Binder replacements against a death-on-curing family toxin

The target is a type II toxin-antitoxin system death-on-curing family toxin from Alphaproteobacteria.

Target sequence: MSALARPYSGYHRPIARKCAALLHAMVKNHPFVDANKRTAWLVTMLLIRRSRYDITLASNDRIDDLVVSVAEDEVVFDEIVEWFRVRLKNA

Starting minibinder sequence: SREKVIKKNEKDIKKAEKKAKKKKDKEMLKLIKKMKKALKAMKNPDIKSEAFELLGILIGAASASYREGPAMDEDMIEFFWDLISEIMDLYL

Structure prediction before any mutation:
């Protein structure tokens, strides 16, 4: 079993929390910009890259679904954090 | 409309500034100065729509995170400062 995959997939809660907070703030503070799913995602990706992390998306990950779920209050904050946590890795 | 976004950003900056002055938060006051400069650029009618939208959402997100959120730490303040600066350098 690859030990490298497990350590990287489980250890990034502080950066995951920042990503979740940023995405949440952009999506919920929407009255001056339409819910531009692409824009909210791009800004979050910039945070990840500037923090010297990368994100791994499975082929069936739908970024639009996460943004919509946040906008419609279908996920709680900790679920957003967990979404990033399991996907983040050191760059 | 652009004018509606500008007015909301002005109110958000004022509220965040009041909190930052009360807390003597020097790093947030530095970001607020950058956000005021960005807002001035947003009032230029020739600003590209992409820059206007990005700056507007970033000012709103930073202000809301500072006022309502538990964790607008110095790393996040620096992130907003750097990103707003990069957008202004790229488009303005």
């Amino acid at each position: 079993m690859s030990a490298l995959a497990r350590p990287y997939s489980g250890y990034h809660r502080p950066i995951a929390r920042k990503c979740a907070a940023l995405l949440h703030a952009m999506v919920k503070n929407h009255p001056f910009v339409d819910a531009n799913k692409r824009t909210a995602w791009l800004v979050t990706m910039l945070l990840i890259r500037r923090s010297r992390y990368d994100i791994t998306l499975a082929s069936n990950d739908r970024i639009d679904d996460l943004v919509v779920s946040v906008a419609e209050d279908e996920v709680v904050f900790d679920e957003i954090v967990e979404w990033f946590r399991v996907r983040l890795k050191n760059a | 409309s652009r004018e509606k976004v500008i007015k909301k950003n002005e109110k958000d900056i004022k509220k965040a500034e009041k909190k930052a002055k009360k807390k003597k938060d020097k790093e947030m006051l530095k970001l607020i100065k950058k956000m005021k400069k960005a807002l001035k650029a947003m009032k230029n009618p020739d600003i590209k729509s992409e820059a206007f939208e990005l700056l507007g959402i970033l000012i709103g997100a930073a202000s809301a995170s500072y006022r309502e959120g538990p964790a607008m730490d110095e790393d996040m303040i620096e992130f907003f400062w750097d990103l707003i600066s990069e957008i202004m350098d790229l488009y303005l």

All structures and outcomes here are computed predictions, and none has been confirmed by experiment.

Problem. The starting design is the first baseline. Would you expect the replacement F79Y, in binder helix 4, to destabilise the complex?

Solution. Yes, the complex is likely much less stable. Binder Phe79 rests against target Leu22, Val43, Leu47 and Arg50, whereas the tyrosine design cannot be placed reliably. Tyrosine adds only a hydroxyl, so this largely hydrophobic site probably lacks the room or a hydrogen-bond partner for it.

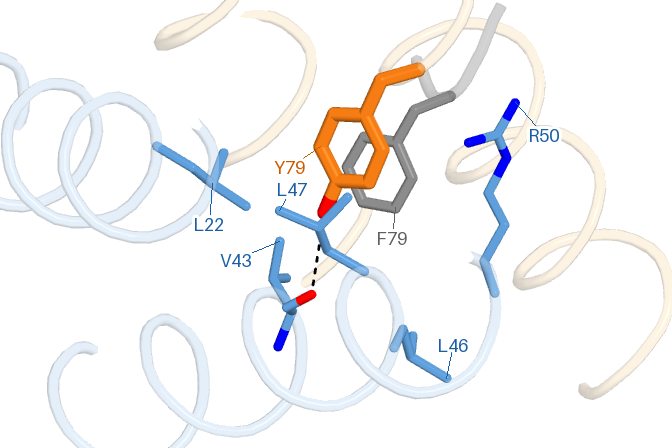
F79Y, with the old side chain in gray, the new one in orange, and target Leu22, Val43, Leu46, Leu47 and Arg50 in blue. In every panel, a dashed line is a polar contact in that particular model; the text counts only contacts that most of the models share.

Problem. Would a design with I57W and A71Q be predicted to bind better or worse than the baseline?

Solution. Far worse, by prediction. Binder Ile57, in helix 3, touches target Met26 and Phe32, while binder Ala71, in a loop, only grazes target Arg17. With both replaced, no dependable binding arrangement emerges. Tryptophan may be too bulky, but its effect cannot be separated from the glutamine's.

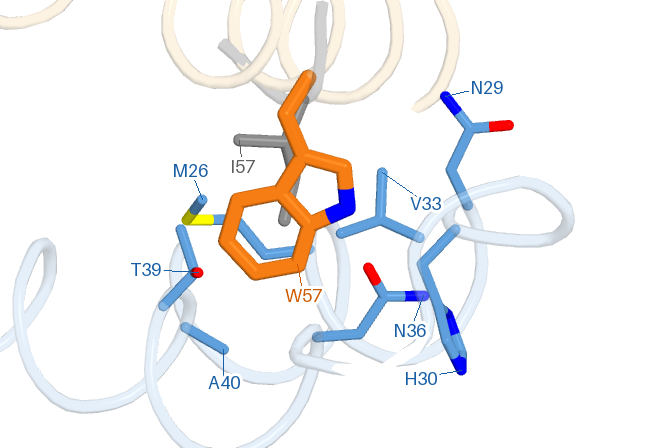
I57W among target residues including Met26, His30, Asn36 and Thr39.

Problem. Is A61N an upgrade over the baseline for predicted binding?

Solution. No, it is a large predicted downgrade. Binder Ala61 sets its methyl group against target Ala25 and Met26, and with asparagine the binder's position becomes uncertain. Helix 3 probably lies too close to the target here to accept a larger, polar group.

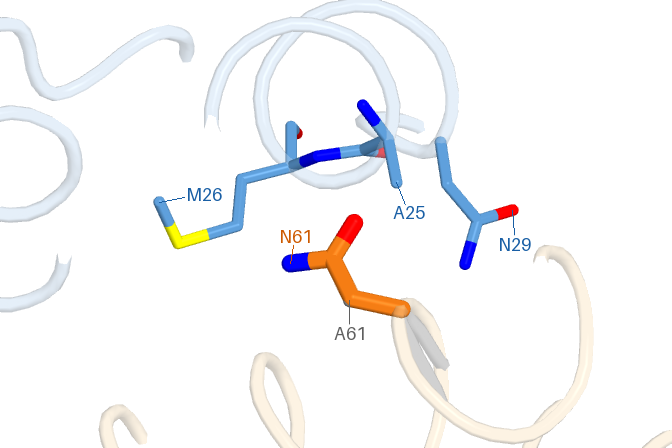
A61N laid onto the earlier design's pose, beside target Ala25, Met26 and Asn29.

Problem. Do V5L and D73W strengthen the binder's modelled hold on the target?

Solution. No, predicted binding gets weaker. Binder position 5, in helix 1, makes no steady contact as valine or leucine. In the binder's loop, Asp73 forms a salt bridge with target Lys18, while tryptophan finds no lasting partner. Binder Met72 and Met76 gain contacts with target Arg17 and Leu22, respectively. The lost charge pair is the likelier cause, though neither replacement is tested alone.

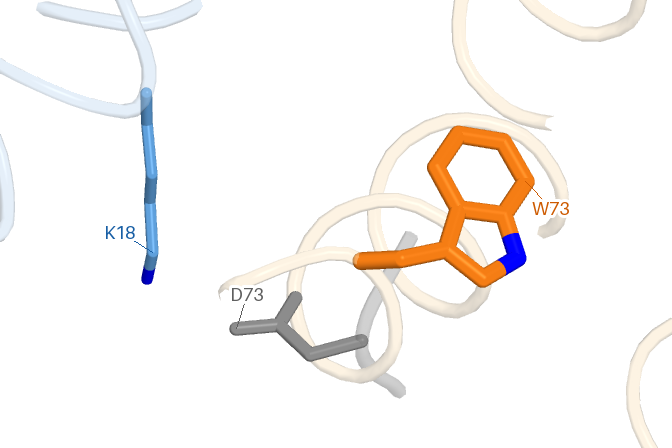
D73W beside target Lys18.

Problem. Would you expect M76Y to loosen the binder's hold?

Solution. Yes, the modelled hold loosens. Binder Met76, in helix 4, lies against target Lys18 and Leu47, and the tyrosine design has no trustworthy placement. A rigid ring may fit poorly where a flexible chain can bend around its neighbours.

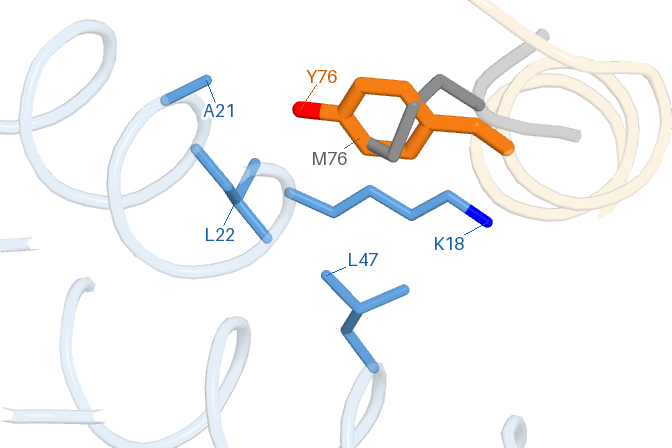
M76Y with target Lys18, Ala21, Leu22 and Leu47.

Problem. Would you expect E53N and L54T, both in helix 3, to destabilise the complex?

Solution. No, the complex is likely stabilised, and both replacements enter the baseline. Binder position 53 stays peripheral, brushing target Val33 before and Phe32 after. Binder Leu54 only skims target Thr39 and Val43, but Thr54 settles against Thr39, and binder Ile57 now reaches target Asn36. The shorter threonine may let the helix sit more snugly, although the gain belongs to the pair.

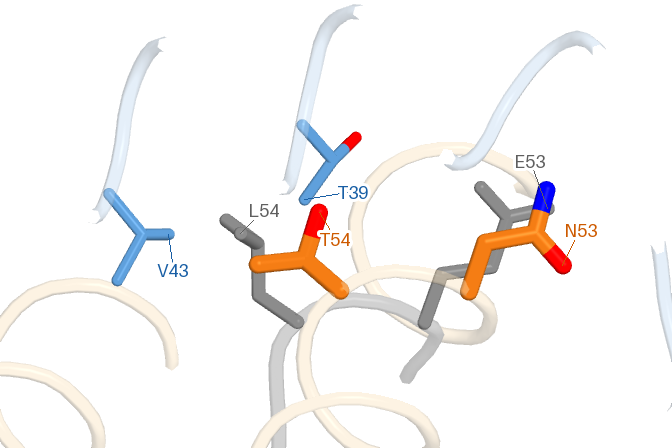
L54T and E53N, with target Thr39 and Val43.

Problem. Would the P70L design be predicted to bind better or worse than the baseline?

Solution. It is predicted to bind better and becomes the baseline. Pro70 in the binder's loop has no steady contact, whereas leucine reaches target Ala21 and Phe77. Binder Ala71 also comes to rest on target Lys18. Leucine probably covers an unused hydrophobic patch, and removing proline may help the loop adjust.

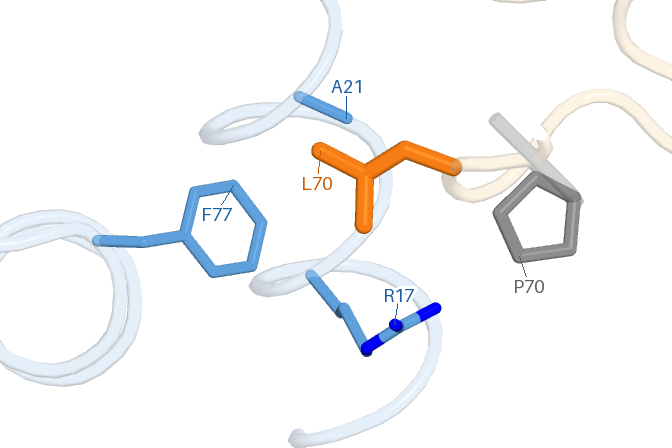
P70L near target Arg17, Ala21 and Phe77.

Problem. Is D73S an upgrade for predicted binding?

Solution. No, it is a steep computed downgrade. The salt bridge from binder Asp73 to target Lys18 gives way to a faint touch from serine, and binder Leu70 loses target Phe77. Together with the D73W design, this suggests that the negative charge matters, perhaps also by holding the loop in place.

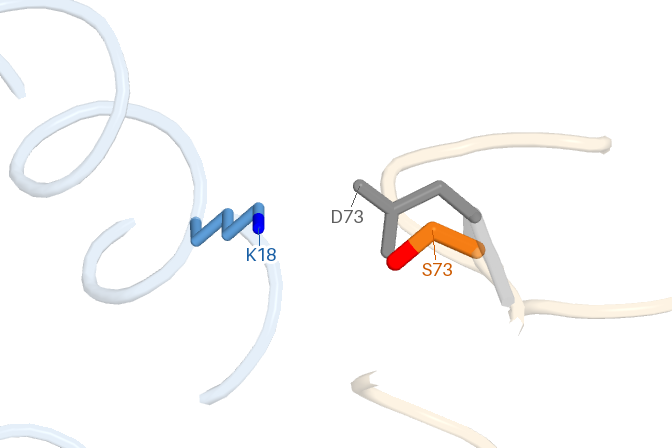
D73S next to target Lys18.

Problem. Do G56D and L83Q strengthen the binder's modelled grip?

Solution. No, predicted binding gets much weaker. In binder helix 3, Gly56 hardly meets target His30, while aspartate leans on it and forms a hydrogen bond. In helix 4, however, binder Leu83 covers target Val43 and Leu46, and glutamine merely grazes Leu46. Binder Thr54 also loses target Thr39. Lost hydrophobic packing may outweigh the new bond, but either replacement could be responsible.

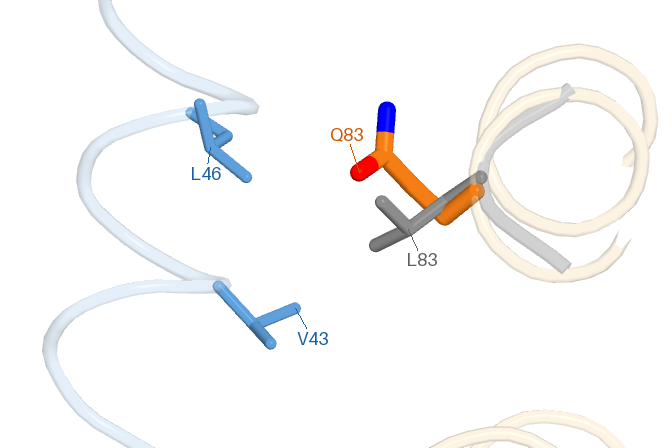
L83Q with target Val43 and Leu46.

Problem. Would you expect M76H to loosen the binder's hold?

Solution. Yes, it is predicted to loosen greatly. Binder Met76 contacts target Lys18 and Leu47, but with histidine no clear binding mode appears. Like tyrosine, histidine brings a stiff ring with polar atoms, probably a poor match for leucine and the carbon chain of lysine.

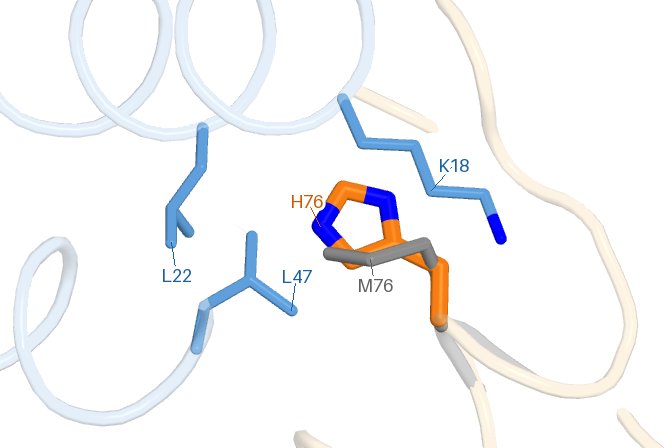
M76H among target Lys18, Leu22 and Leu47.

Problem. Would you expect F79H to destabilise the complex?

Solution. Yes, the complex is likely destabilised by a wide margin. Binder Phe79 spans target Leu22, Val43, Leu46, Leu47 and Arg50, of which histidine keeps only Leu47. A new contact between binder Met76 and target Leu22 does not compensate. As with tyrosine, an aromatic ring seems insufficient if it brings polarity into this site.

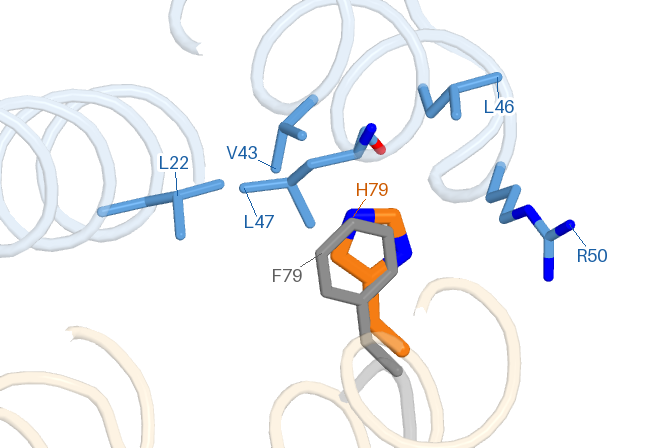
F79H facing target Leu22, Val43, Leu46, Leu47 and Arg50.

Problem. Would a design with K8Q and F79L be predicted to bind better or worse than the baseline?

Solution. Much worse, as computed. Binder Lys8, in helix 1, hydrogen-bonds to the backbone of target Asn29, while glutamine makes no lasting contact. Binder Leu79 retains only target Leu47 from the phenylalanine's broad footprint. The binder shifts, and its Glu86 gains a salt bridge with target Arg50, but its Leu70 leaves target Ala21 and Phe77 and its Ala71 leaves target Lys18. Leucine may be too small to fill the site, though the lost hydrogen bond could also contribute.

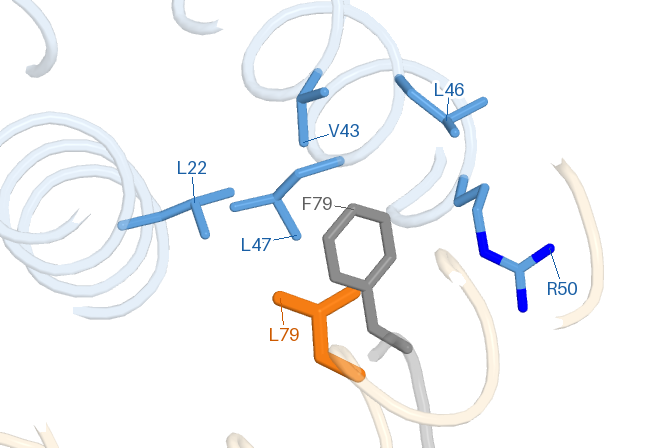
F79L with target Leu22, Val43, Leu46, Leu47 and Arg50.

Problem. Is A61K an upgrade for predicted binding?

Solution. No, it is a major predicted downgrade. Binder Ala61 nestles against target Ala25 and Met26, and the lysine design cannot be positioned with confidence. Asparagine fares similarly, which suggests a tight, nonpolar spot, although these replacements do not distinguish size from polarity.

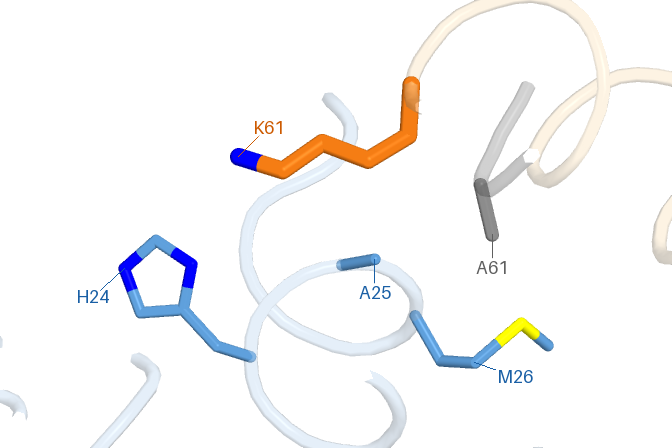
A61K beside target His24, Ala25 and Met26.

Problem. Does L58M, in helix 3, strengthen the binder's modelled hold?

Solution. No, predicted binding stays roughly where it was, and the baseline keeps Leu58. Both side chains touch target Val43, and methionine also reaches target Met26, but binder Leu83 loses target Leu46. The gain and loss may cancel, leaving either hydrophobic residue acceptable.

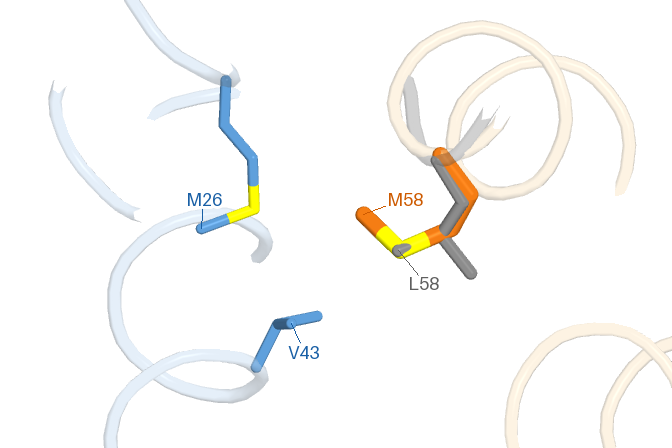
L58M with target Met26 and Val43.

Problem. Would you expect M76V to loosen the binder's hold?

Solution. Yes, the computed hold loosens sharply. Valine keeps methionine's contact with target Lys18 but misses target Leu47. Elsewhere, binder Thr54 and Leu83 lose target Thr39 and Leu46, respectively. Valine is nonpolar but short and branched, so this position appears to need reach as well as hydrophobicity.

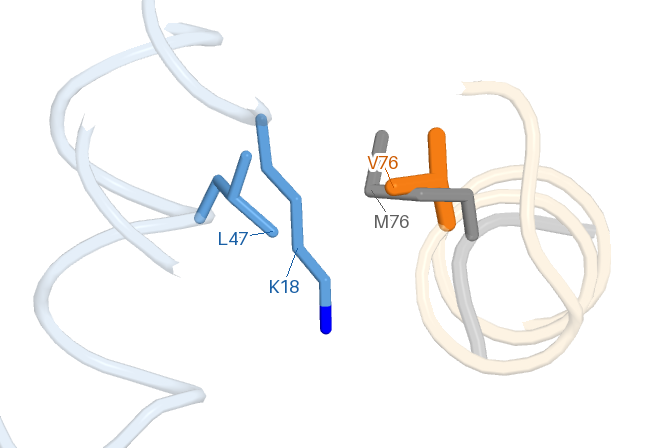
M76V near target Lys18 and Leu47.

Problem. Would you expect M76F to destabilise the complex?

Solution. Yes, the complex is likely far less stable. Phenylalanine preserves methionine's contacts with target Lys18 and Leu47 and adds target Leu22. Yet binder Thr54, Ala61 and Leu70 lose target Thr39, Met26 and Ala21, respectively. The ring may prop the surfaces apart. A need for a long, slim, flexible chain would also explain the tyrosine, histidine and valine results.

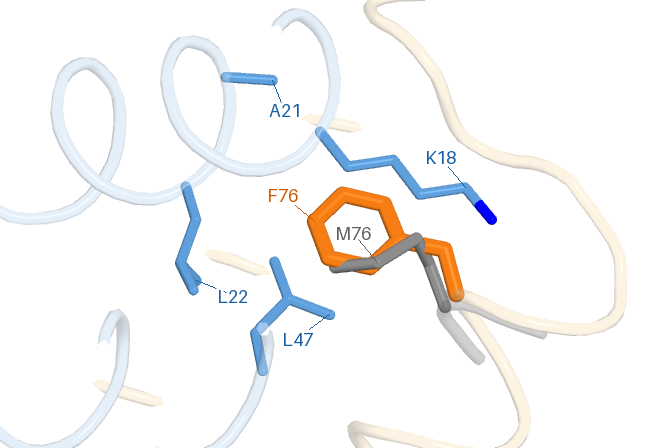
M76F among target Lys18, Ala21, Leu22 and Leu47.

Problem. Would the N53S design be predicted to bind better or worse than the baseline?

Solution. Neither; predicted binding is about the same, and binder Asn53 stays. Asparagine and serine both only brush target Asn36, so exchanging these small polar residues probably leaves little to gain or lose.

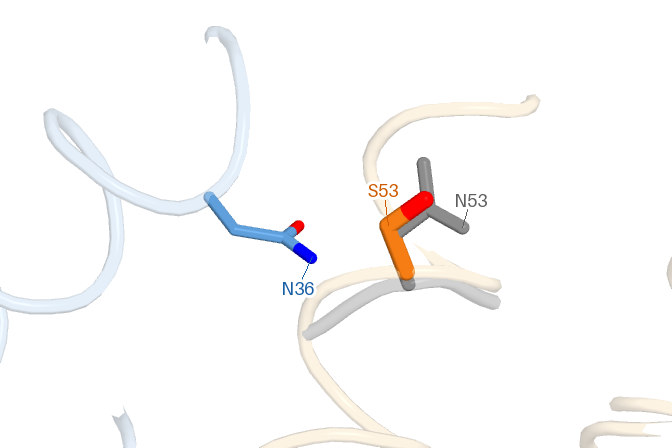
N53S beside target Asn36.

Problem. Is S65M, in helix 3, an upgrade for predicted binding?

Solution. Yes, it is a predicted upgrade and joins the baseline. Binder Ser65 scarcely reaches target Ala21 and Ala25, while methionine lies across both and target Leu22. Meanwhile, target Arg50 gives up its packing and salt bridge with binder Asp82 and pairs with binder Glu86. The target's small alanines probably leave a hydrophobic hollow that methionine can fill.

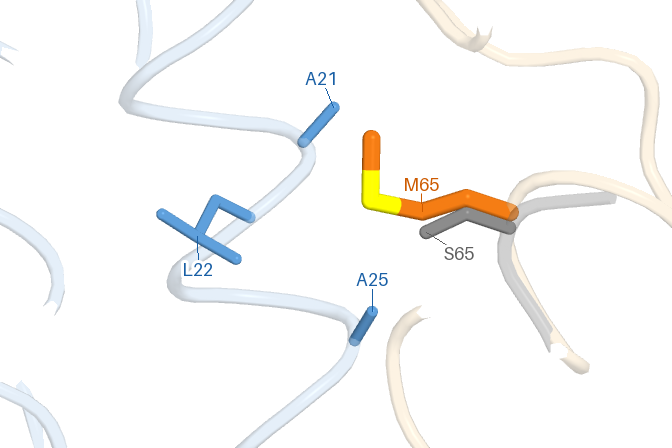
S65M with target Ala21, Leu22 and Ala25.

Problem. Does N53Q strengthen the binder's modelled hold?

Solution. No, predicted binding barely moves, and the baseline is unchanged. Binder Asn53 lightly touches target His30 and Asn36, and glutamine has no steady partner. With the serine result, this suggests that position 53 tolerates several neutral polar side chains.

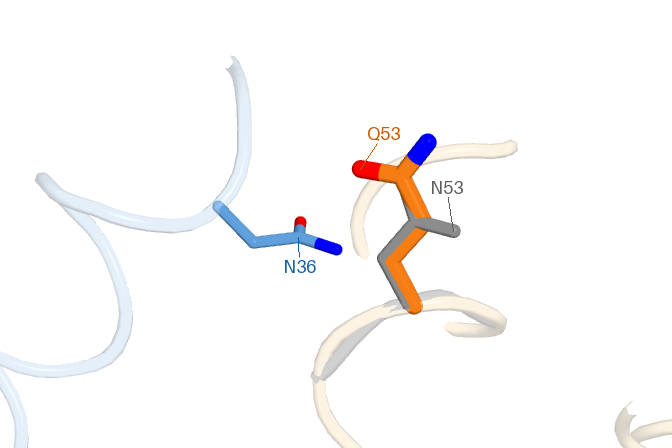
N53Q near target Asn36.

The best design overall carries E53N, L54T, S65M and P70L. It is predicted to bind far better than the starting design, and its interface is modelled with confidence.

Final sequence: SREKVIKKNEKDIKKAEKKAKKKKDKEMLKLIKKMKKALKAMKNPDIKSEAFNTLGILIGAASAMYREGLAMDEDMIEFFWDLISEIMDLYL

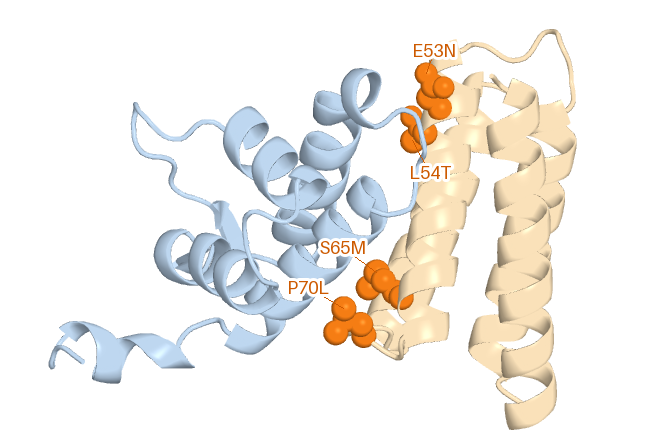
The whole final complex, with the target in pale blue, the binder in pale orange and the side chains that differ from the start as orange spheres.

Against this target, the predictions favor a closely fitted hydrophobic core. Binder helix 4 supplies a nonpolar ring at Phe79 for target Val43, Leu46, Leu47 and Arg50, and a long, flexible chain at Met76 for target Lys18 and Leu47. Binder Phe80 and Leu83 extend that surface. Binder helix 3 does best with small Ala61 against target Ala25 and Met26, aliphatic Ile57, leucine or methionine at 58, and Thr54 against target Thr39, though the evidence for positions 54, 57 and 83 comes from paired replacements. Binder Met65 and Leu70 add favorable hydrophobic cover around target Ala21.

At the rim, the predictions favor a negative charge at binder position 73 for target Lys18. The best design also links binder Lys8 to the backbone of target Asn29 and binder Glu86 to target Arg50, while asparagine, serine and glutamine fare alike at binder position 53. In the binder, the predictions argue against polar rings at 79, rings or a short branched chain at 76, larger polar residues at 61 and loss of the charge at 73. An added contact is best judged alongside whatever the rest of the interface loses.